Design notebook: a minibinder against indole-3-glycerol phosphate synthase

The target is indole-3-glycerol phosphate synthase (TrpC) from Nocardioides, an enzyme of tryptophan biosynthesis; the sequence used may be one domain of it. The binder is a minibinder of 86 residues. Every structure and every binding effect described here is computed, not measured: plausible, but only a prediction.

Target sequence: MSAPQASQPTVLDGIVAGVLEDLALRQETTSEADLRAALADVDPPRDPMPHFRAPGSSVIAEVKRRSPSKGELADIPDPAALAQEYAAGGAGAISVLTEQRRFGGSLADLRAVRAVVDVPVLRKDFIVTEYQLLEARAAGADLALLMAVSLPGERLRRLHDFARELGLTVLLEVHDEEETARAVEVGA
Starting binder: RTREELVEPALEYMKPFRKLFKPLFGDDDDDFDSSRFSLLIDEDEVLAVLRIPLNEESRRLLRNLPDPPRPVDGDLDVYFVFRNPR

Predicted complex (target, then binder):
């Protein structure tokens, strides 16, 4: 196998497999219908784009306890307090890891951050299903991450369009020119 | 829209940042939390987003940008949103 291509799909496949196992457990207790019903009580997503278009560089500050390559990064007992510090420090949005196995995040972290900051909030996770986009909206996210590498063919467009239907702003992660072209065509 | 109208200006704008911050990027490691490029797309506008690990080296590089972002305390990964010049 070529070193870079073979390594990357194997590790990402493992991460996504774990995400799907955890997702299946959540689906046993919270149905899609439950999530759709919950949206009635959630404010519309905040639009980050006016801030991002303003002069000067914008910062999205991230709440992250650990990562696969670096292990434990920070003891974060109170992600909401940390997010408040970031917003007070000038962050234009807060990114919240919600992937549990590799990053130590959770939807509970996302809800806690949402409750205390006024800036837009990004769900940082490996989103490969519509259910996860409903979860993001129900938890109060304003943006969601989609990665072109994990969403081949028409799946990137399908999930992007669903996220936009929910009112989410989509952060489209790309790693090369082909993925960039795909993302631009989907987002336009 | 077309690659030349939206994608090529974003890629050209990002090249010096990719080179400047290359020592901070993970290699082909599948961390997927490493510094990566992302796009925010709205109508005819593409905003480039670069995720940079925040440490002493990256803070020094960021301070030297023409329009440096406001600093954020802590050893954290952050996303920097760069407007694509027209």
């Amino acid at each position: 196998m070529s070193a870079p291509q073979a390594s990357q799909p194997t590790v990402l496949d493992g991460i996504v497999a774990g995400v799907l196992e955890d997702l299946a457990l959540r689906q046993e207790t919270t149905s899609e219908a439950d999530l759709r019903a919950a949206l009635a009580d959630v404010d519309p997503p905040r639009d980050p784009m006016p801030h991002f278009r303003a002069p000067g560089s914008s910062v999205i500050a991230e709440v992250k306890r650990r990562s696969p390559s670096k292990g434990e990064l920070a003891d974060i007992p109170d992600p909401a307090a940390l997010a408040q510090e970031y917003a007070a420090g000038g962050a234009g949005a807060i990114s919240v890891l919600t992937e549990q196995r590799r990053f130590g995040g959770s939807l509970a972290d996302l809800r806690a951050v949402r409750a205390v900051v006024d800036v837009p909030v990004l769900r940082k996770d490996f989103i490969v299903t519509e259910y996860q986009l409903l979860e993001a909206r129900a938890a109060g996210a304003d943006l969601a991450l989609l990665m072109a590498v994990s969403l081949p063919g028409e799946r990137l467009r399908r999930l992007h369009d669903f996220a936009r239907e929910l009112g989410l702003t989509v952060l489209l992660e790309v790693h090369d020119e082909e993925e960039t072209a795909r993302a631009v065509e989907v987002g336009a | 829209r077309t690659r030349e109208e939206l994608v090529e200006p974003a890629l050209e704008y990002m090249k010096p940042f990719r080179k400047l911050f290359k020592p901070l990027f993970g290699d082909d490691d599948d961390d997927f939390d490493s510094s990566r490029f992302s796009l925010l797309i709205d109508e005819d506008e593409v905003l480039a987003v670069l995720r940079i690990p925040l440490n002493e080296e990256s803070r020094r590089l960021l301070r030297n940008l023409p329009d440096p972002p406001r600093p954020v305390d802590g050893d954290l990964d952050v996303y920097f949103v760069f407007r694509n010049p027209r």

In the starting model, the binder lies against the target through one helix, three strands and the loops between them. On helix 1, binder residues Leu6, Val7 and Leu11 rest on the target's 177–184 helix. Strand 1 pairs backbone to backbone with target Leu172 and Val174, through binder Phe37 and Leu39. Strand 3 pairs likewise with target Ser58, Ile60 and Glu62, through binder Val81, Tyr79 and Asp77. Between these strands, binder Leu40 and Leu47 cover target Met49 and Phe52. Charge frames the site: binder Asp33 meets target Lys64 and Lys124, while binder Asp42 and Glu45 meet target Arg53. This is the first working design.

1. Carrying D31Y, E45Q, R51H and F80S, the binder is predicted to form an interaction with the target that matches that of the working design. In the loop before strand 1, Asp31 hydrogen-bonds to target Ser69; Tyr31 turns to target Leu12 instead, and neighboring binder Asp30 takes up a hydrogen bond to Ser69. On strand 2, Glu45 loses its salt bridge with target Arg53 on becoming Gln, and His51 finds no lasting partner. Ser80, on strand 3, only grazes target Val59, where Phe80 lay firmly. New loop contacts may offset what is lost, though four changes at once hide their separate effects. None is kept.

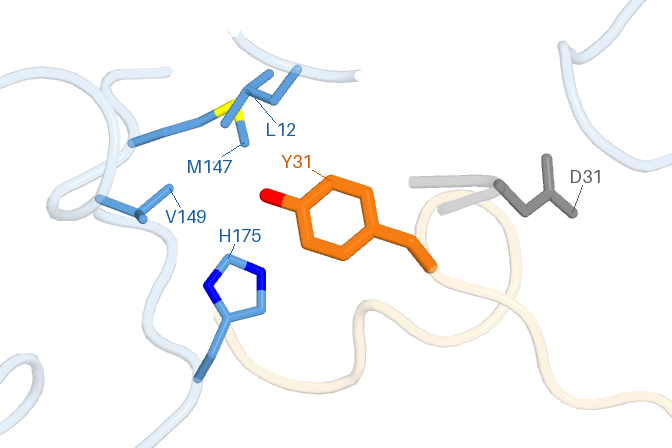
Close-up of D31Y, with the old binder laid onto the new pose: the old side chain is gray, the new one orange, and target residues Leu12, Met147, Val149 and His175 are blue. Throughout, dashed lines are the polar contacts of just the one model drawn; only those that persist from model to model count as bonds in the text.

2. After F32V, the binder is expected to show parity in affinity with the working design. Phe32 sits in the same loop and reaches target Gln8, Leu12 and Phe126. The smaller Val32 keeps Leu12 and adds target Ile15 and Pro68, while binder Asp33 gains hydrogen bonds to target Ser67 and Ser69. A likely reading is that this greasy patch accepts a smaller nonpolar side chain as well as an aromatic one. The working design keeps Phe32.

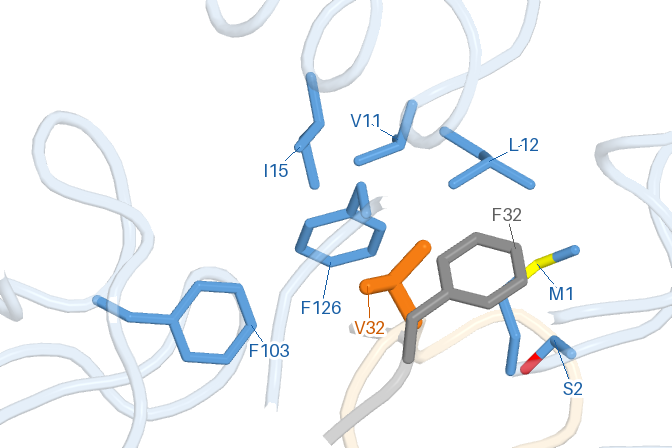
Close-up of F32V with target residues Met1, Ser2, Val11, Leu12, Ile15, Phe103 and Phe126.

3. The modelled interface with the target after F37I, L39V, E45D and P69N is plausibly less stable. Phe37 and Leu39 belong to strand 1, whose backbone pairs with target Val174 and Leu172. Glu45 holds target Arg53 by a salt bridge, and Pro69 lies on target Val59. The model gives no reliable placement for the variant, so its new contacts cannot be read. Asp45 keeps the charge but is shorter, and Asn69 puts a polar group beside a nonpolar valine; either might contribute, but nothing here separates the four. All are dropped.

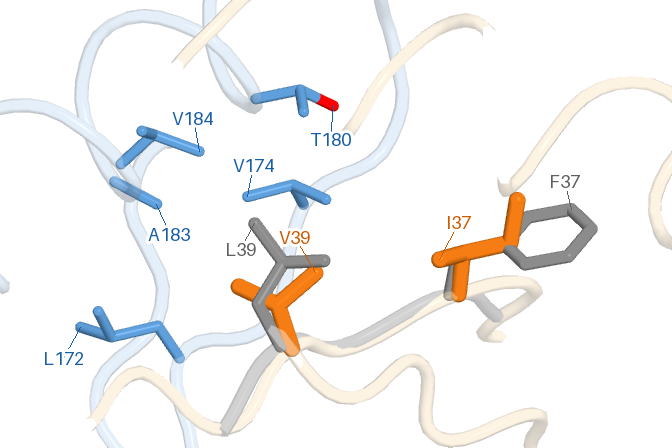
Close-up of L39V and F37I with target residues Leu172, Val174, Thr180, Ala183 and Val184.

4. Carrying R3H and V81M, the binder is predicted to form an interaction with the target that is weaker than that of the working design. Arg3, near the start of helix 1, makes only a faint contact with target Ala181. Val81, on strand 3, is more deeply involved: it lies against target Phe52, Ser58 and Ile60, and its backbone pairs with Ser58. The variant's position is too uncertain to show what replaces these contacts. The longer, more flexible Met81 may suit the spot less well, but the pair was tried together, so the blame stays shared. The working design is unchanged.

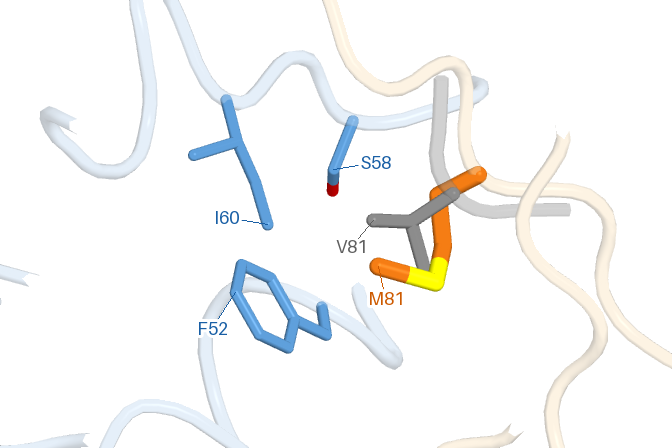
Close-up of V81M with target residues Phe52, Ser58 and Ile60.

5. After F32M, D33W, E43I and P53Q, the binder is expected to show a large loss in affinity relative to the working design. Asp33 forms salt bridges with target Lys64 and Lys124, and Trp33 has no charge with which to do so. That is the most plausible source of trouble. Phe32 covers target Leu12 and Phe126, Glu43 scarcely meets the target, and Pro53 has no steady contact at all. Again the variant cannot be placed with any certainty, and the four effects remain entangled. None is carried forward.

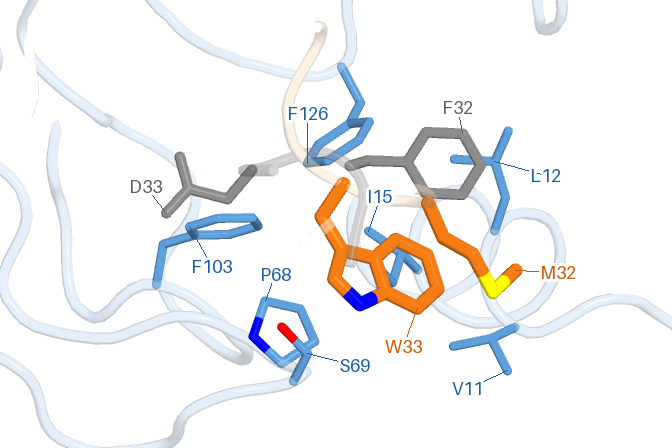
Close-up of D33W and F32M with target residues Val11, Leu12, Ile15, Pro68, Ser69, Phe103 and Phe126.

6. The modelled interface with the target after F37M and L76V is plausibly as stable as before. Met37 keeps the backbone pairing with target Val174 and also lays its side chain on that residue. Val76, in the loop before strand 3, still rests on target Tyr86, as Leu76 does. A backbone hydrogen bond from binder Asp67 to target Ser57 disappears. Since both new side chains are nonpolar like the old ones, the surface probably changes little in character. The working design keeps Phe37 and Leu76.

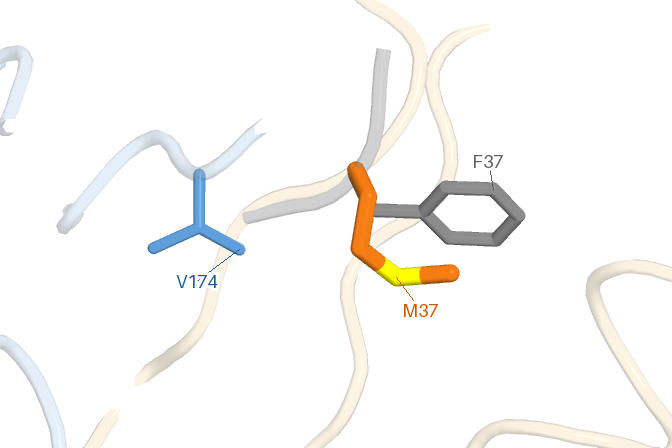
Close-up of F37M with target residue Val174.

7. Carrying R36E, the binder is predicted to form an interaction with the target that matches that of the working design. Residue 36 opens strand 1, and neither Arg36 nor Glu36 has a steady contact with the target. Reversing a charge that meets nothing would be expected to matter little, and the only recorded change is the loss of binder Asp67's backbone hydrogen bond to target Ser57. Arg36 stays.

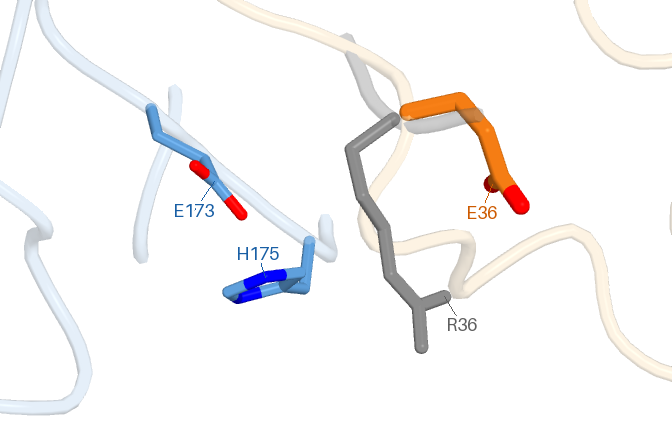
Close-up of R36E with target residues Glu173 and His175.

8. After L39M, E45N, L47D and R83E, the binder is expected to show a large loss in affinity relative to the working design. On strand 2, Leu47 covers target Met49 and Phe52; Asp47 would set a negative charge against those nonpolar side chains, a likely penalty. Asn45 gives up the charge that pairs with target Arg53, while Glu83 replaces an arginine that lies against the same Arg53. Leu39 is the strand 1 residue paired with target Leu172. The variant has no dependable placement, and the shares of the four cannot be divided. All are set aside.

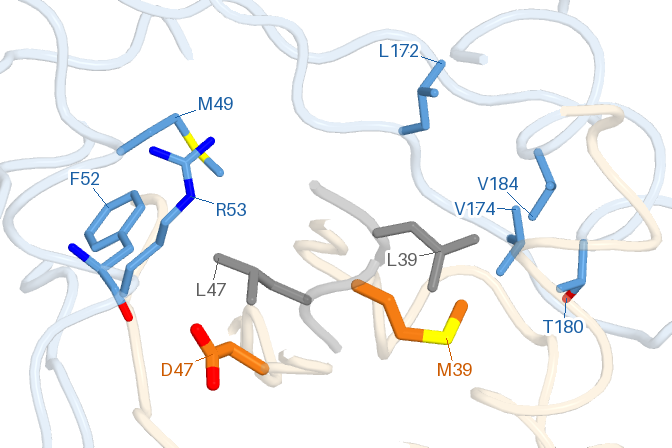
Close-up of L39M and L47D, with the variant laid onto the earlier design's pose, and target residues Met49, Phe52, Arg53, Leu172, Val174, Thr180 and Val184.

9. The modelled interface with the target after L76I is plausibly as stable as before. Ile76 stays on target Tyr86, just as Leu76 does, and the one contact lost is binder Asp77 resting against target Lys64. The two side chains are the same size and equally nonpolar, which probably explains the small effect. Leu76 remains in the working design.

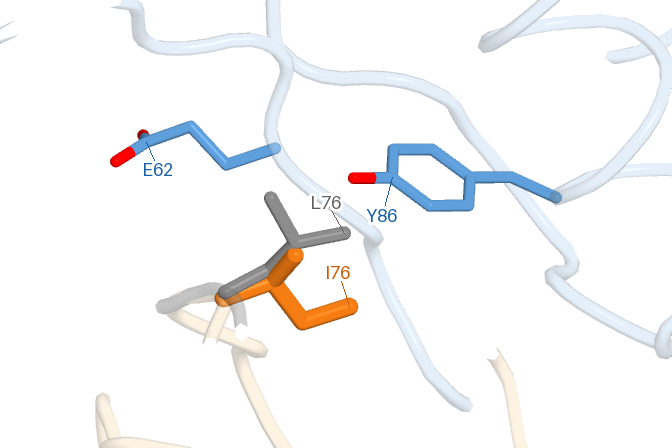
Close-up of L76I with target residues Glu62 and Tyr86.

10. Carrying R70P and V72P, the binder is predicted to form an interaction with the target that matches that of the working design. Both residues lie in the long loop before strand 3. Arg70 only skims target Val59, Gly89 and Gly90, and Val72 rests on target Tyr86; neither proline has a steady contact. Binder Asp67 also loses its backbone hydrogen bond to target Ser57. These loop contacts therefore seem to contribute little. Neither proline is adopted.

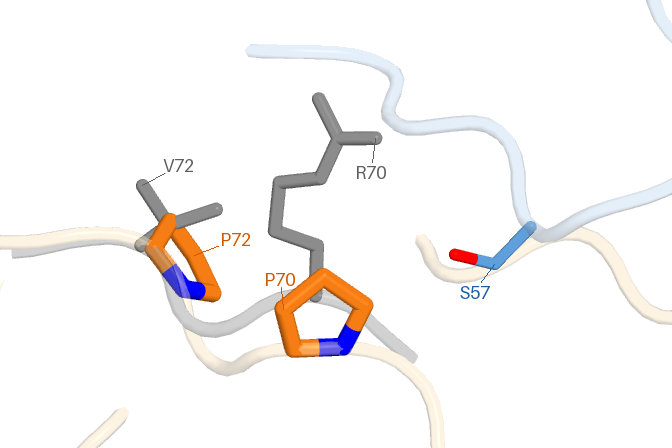
Close-up of R70P and V72P, with the old binder laid onto the new pose, and target residue Ser57.

11. After I41V and L47F, the binder is expected to show a gain in affinity over the working design. Phe47 keeps Leu47's hold on target Met49 and Phe52 and extends it to Arg53. On strand 1, the smaller Val41 keeps target Gly187 but leaves Val184. Nearby, binder Leu39 now rests on target Leu172 and Ala183, and binder Asp42 on Met49. The larger aromatic surface at 47 is a plausible contributor, though neither substitution was tested alone. Both enter the working design.

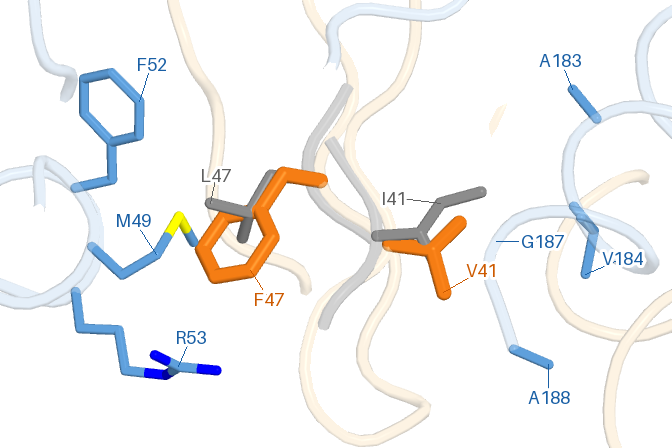
Close-up of I41V and L47F with target residues Met49, Phe52, Arg53, Ala183, Val184, Gly187 and Ala188.

12. The modelled interface with the target after L39Y and Y79F is plausibly far less stable. Tyr79, on strand 3, touches target Ile60, Ser95, Leu122, Lys124 and Leu171, and its side chain hydrogen-bonds to Lys124. Phe79 lacks the hydroxyl and cannot make that bond. Leu39 lies on target Leu172 and Ala183, where Tyr39 is bulkier. Either change could hurt, and with no trustworthy position for the variant the two cannot be told apart. Leu39 and Tyr79 stay.

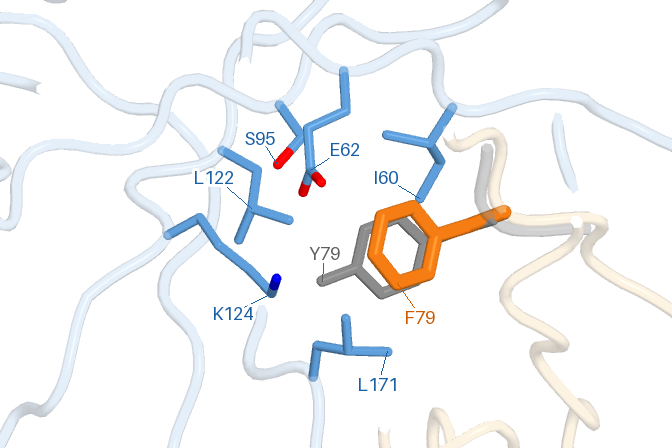
Close-up of Y79F with target residues Ile60, Glu62, Ser95, Leu122, Lys124 and Leu171.

13. Carrying R36T, the binder is predicted to form an interaction with the target that is stronger than that of the working design. Thr36 rests on target Glu173, where Arg36 had no steady contact. Elsewhere, binder Arg18 settles on target Asp176 and binder Asp31 regains target Ser69, while binder Val49 leaves Leu171 and Asp67 leaves Gly56. Losing the positive charge is not enough to explain the gain, since R36E loses it too; the new contact of the small Thr36 is a likelier part of the answer. R36T joins the working design.

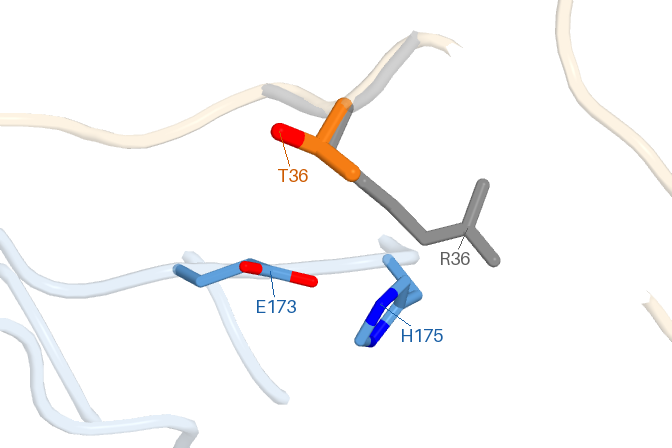
Close-up of R36T with target residues Glu173 and His175.

14. After R3E, D30E, R51Y and V81I, the binder is expected to show a gain in affinity over the working design. Arg3 lies near target Arg157, like charge facing like; Glu3 forms a salt bridge with it. Arg51 pairs with target Glu62 but also sits near target Lys64 and Lys124, whereas the uncharged Tyr51 hydrogen-bonds to both Glu62 and Lys64. Glu30 stays on target Val11, and Ile81 keeps every contact of Val81. Relief of the charge clashes plausibly helps, but the gain belongs to the group. All four are carried forward.

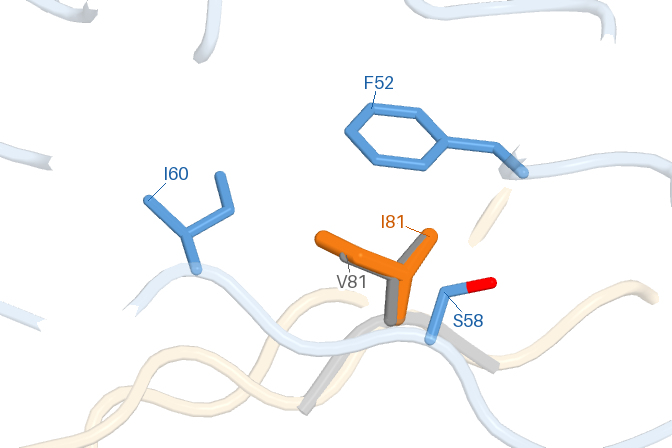
Close-up of V81I with target residues Phe52, Ser58 and Ile60.

15. The modelled interface with the target after L11F is plausibly far less stable. Phe11, on helix 1, touches the same target residues as Leu11, Glu177 and Thr180. Around it, however, binder Leu6 leaves target Ala188, Val7 leaves Glu185 and Arg18 leaves Asp176. The bulkier ring may disturb the helix's fit, but the contacts do not fully account for so large a drop, particularly as others are gained elsewhere. Leu11 stays.

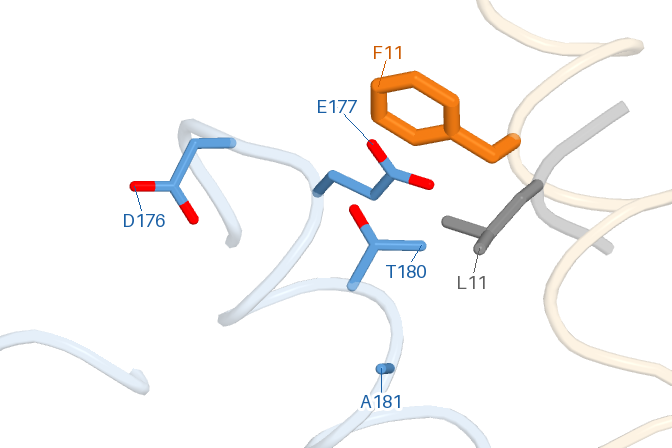
Close-up of L11F with target residues Asp176, Glu177, Thr180 and Ala181.

The best design overall is therefore the working design from round 14, carrying R3E, D30E, R36T, I41V, L47F, R51Y and V81I. Its predicted binding is far stronger than the start's.

Final binder: RTEEELVEPALEYMKPFRKLFKPLFGDDDEDFDSSTFSLLVDEDEVFAVLYIPLNEESRRLLRNLPDPPRPVDGDLDVYFIFRNPR

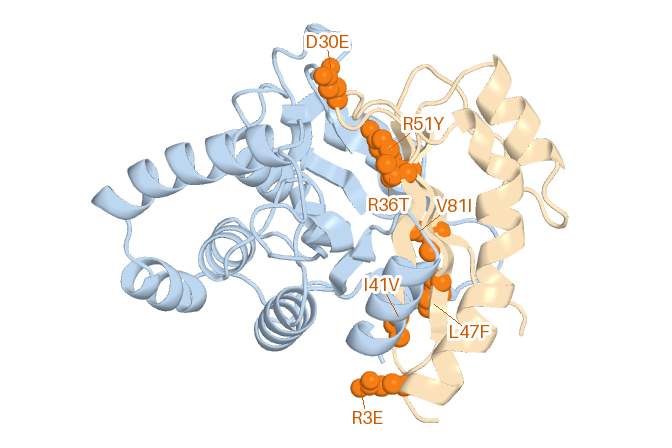
The whole final complex, with the target pale blue, the binder pale orange, and the side chains that differ from the start shown as orange spheres.

What this target wants from a binder, as far as the predictions go, is two well-paired strands, a nonpolar center and charges placed to match. Strands 1 and 3 carry the backbone pairing. Leucine is favored at 39, where Val, Met and Tyr all appear only in weaker groups, never alone. Tyrosine is favored at 79, with similar doubt. At 47 the predictions favor a large nonpolar side chain over target Met49 and Phe52, and they advise against a charge there. At 81, Val or Ile looks safer than Met.

Near target Lys64, an acid at 33 and a tyrosine at 51 look suitable; near target Arg157, an acid at 3. An acid at 42 or 45 can pair with target Arg53, although Gln45 was tolerated in one group. A small Thr is favored at 36, where a charge of either sign gains nothing. On helix 1, keep Leu11 and avoid Phe, the clearest single warning here. Positions 72 and 76 are forgiving, so effort is better spent elsewhere.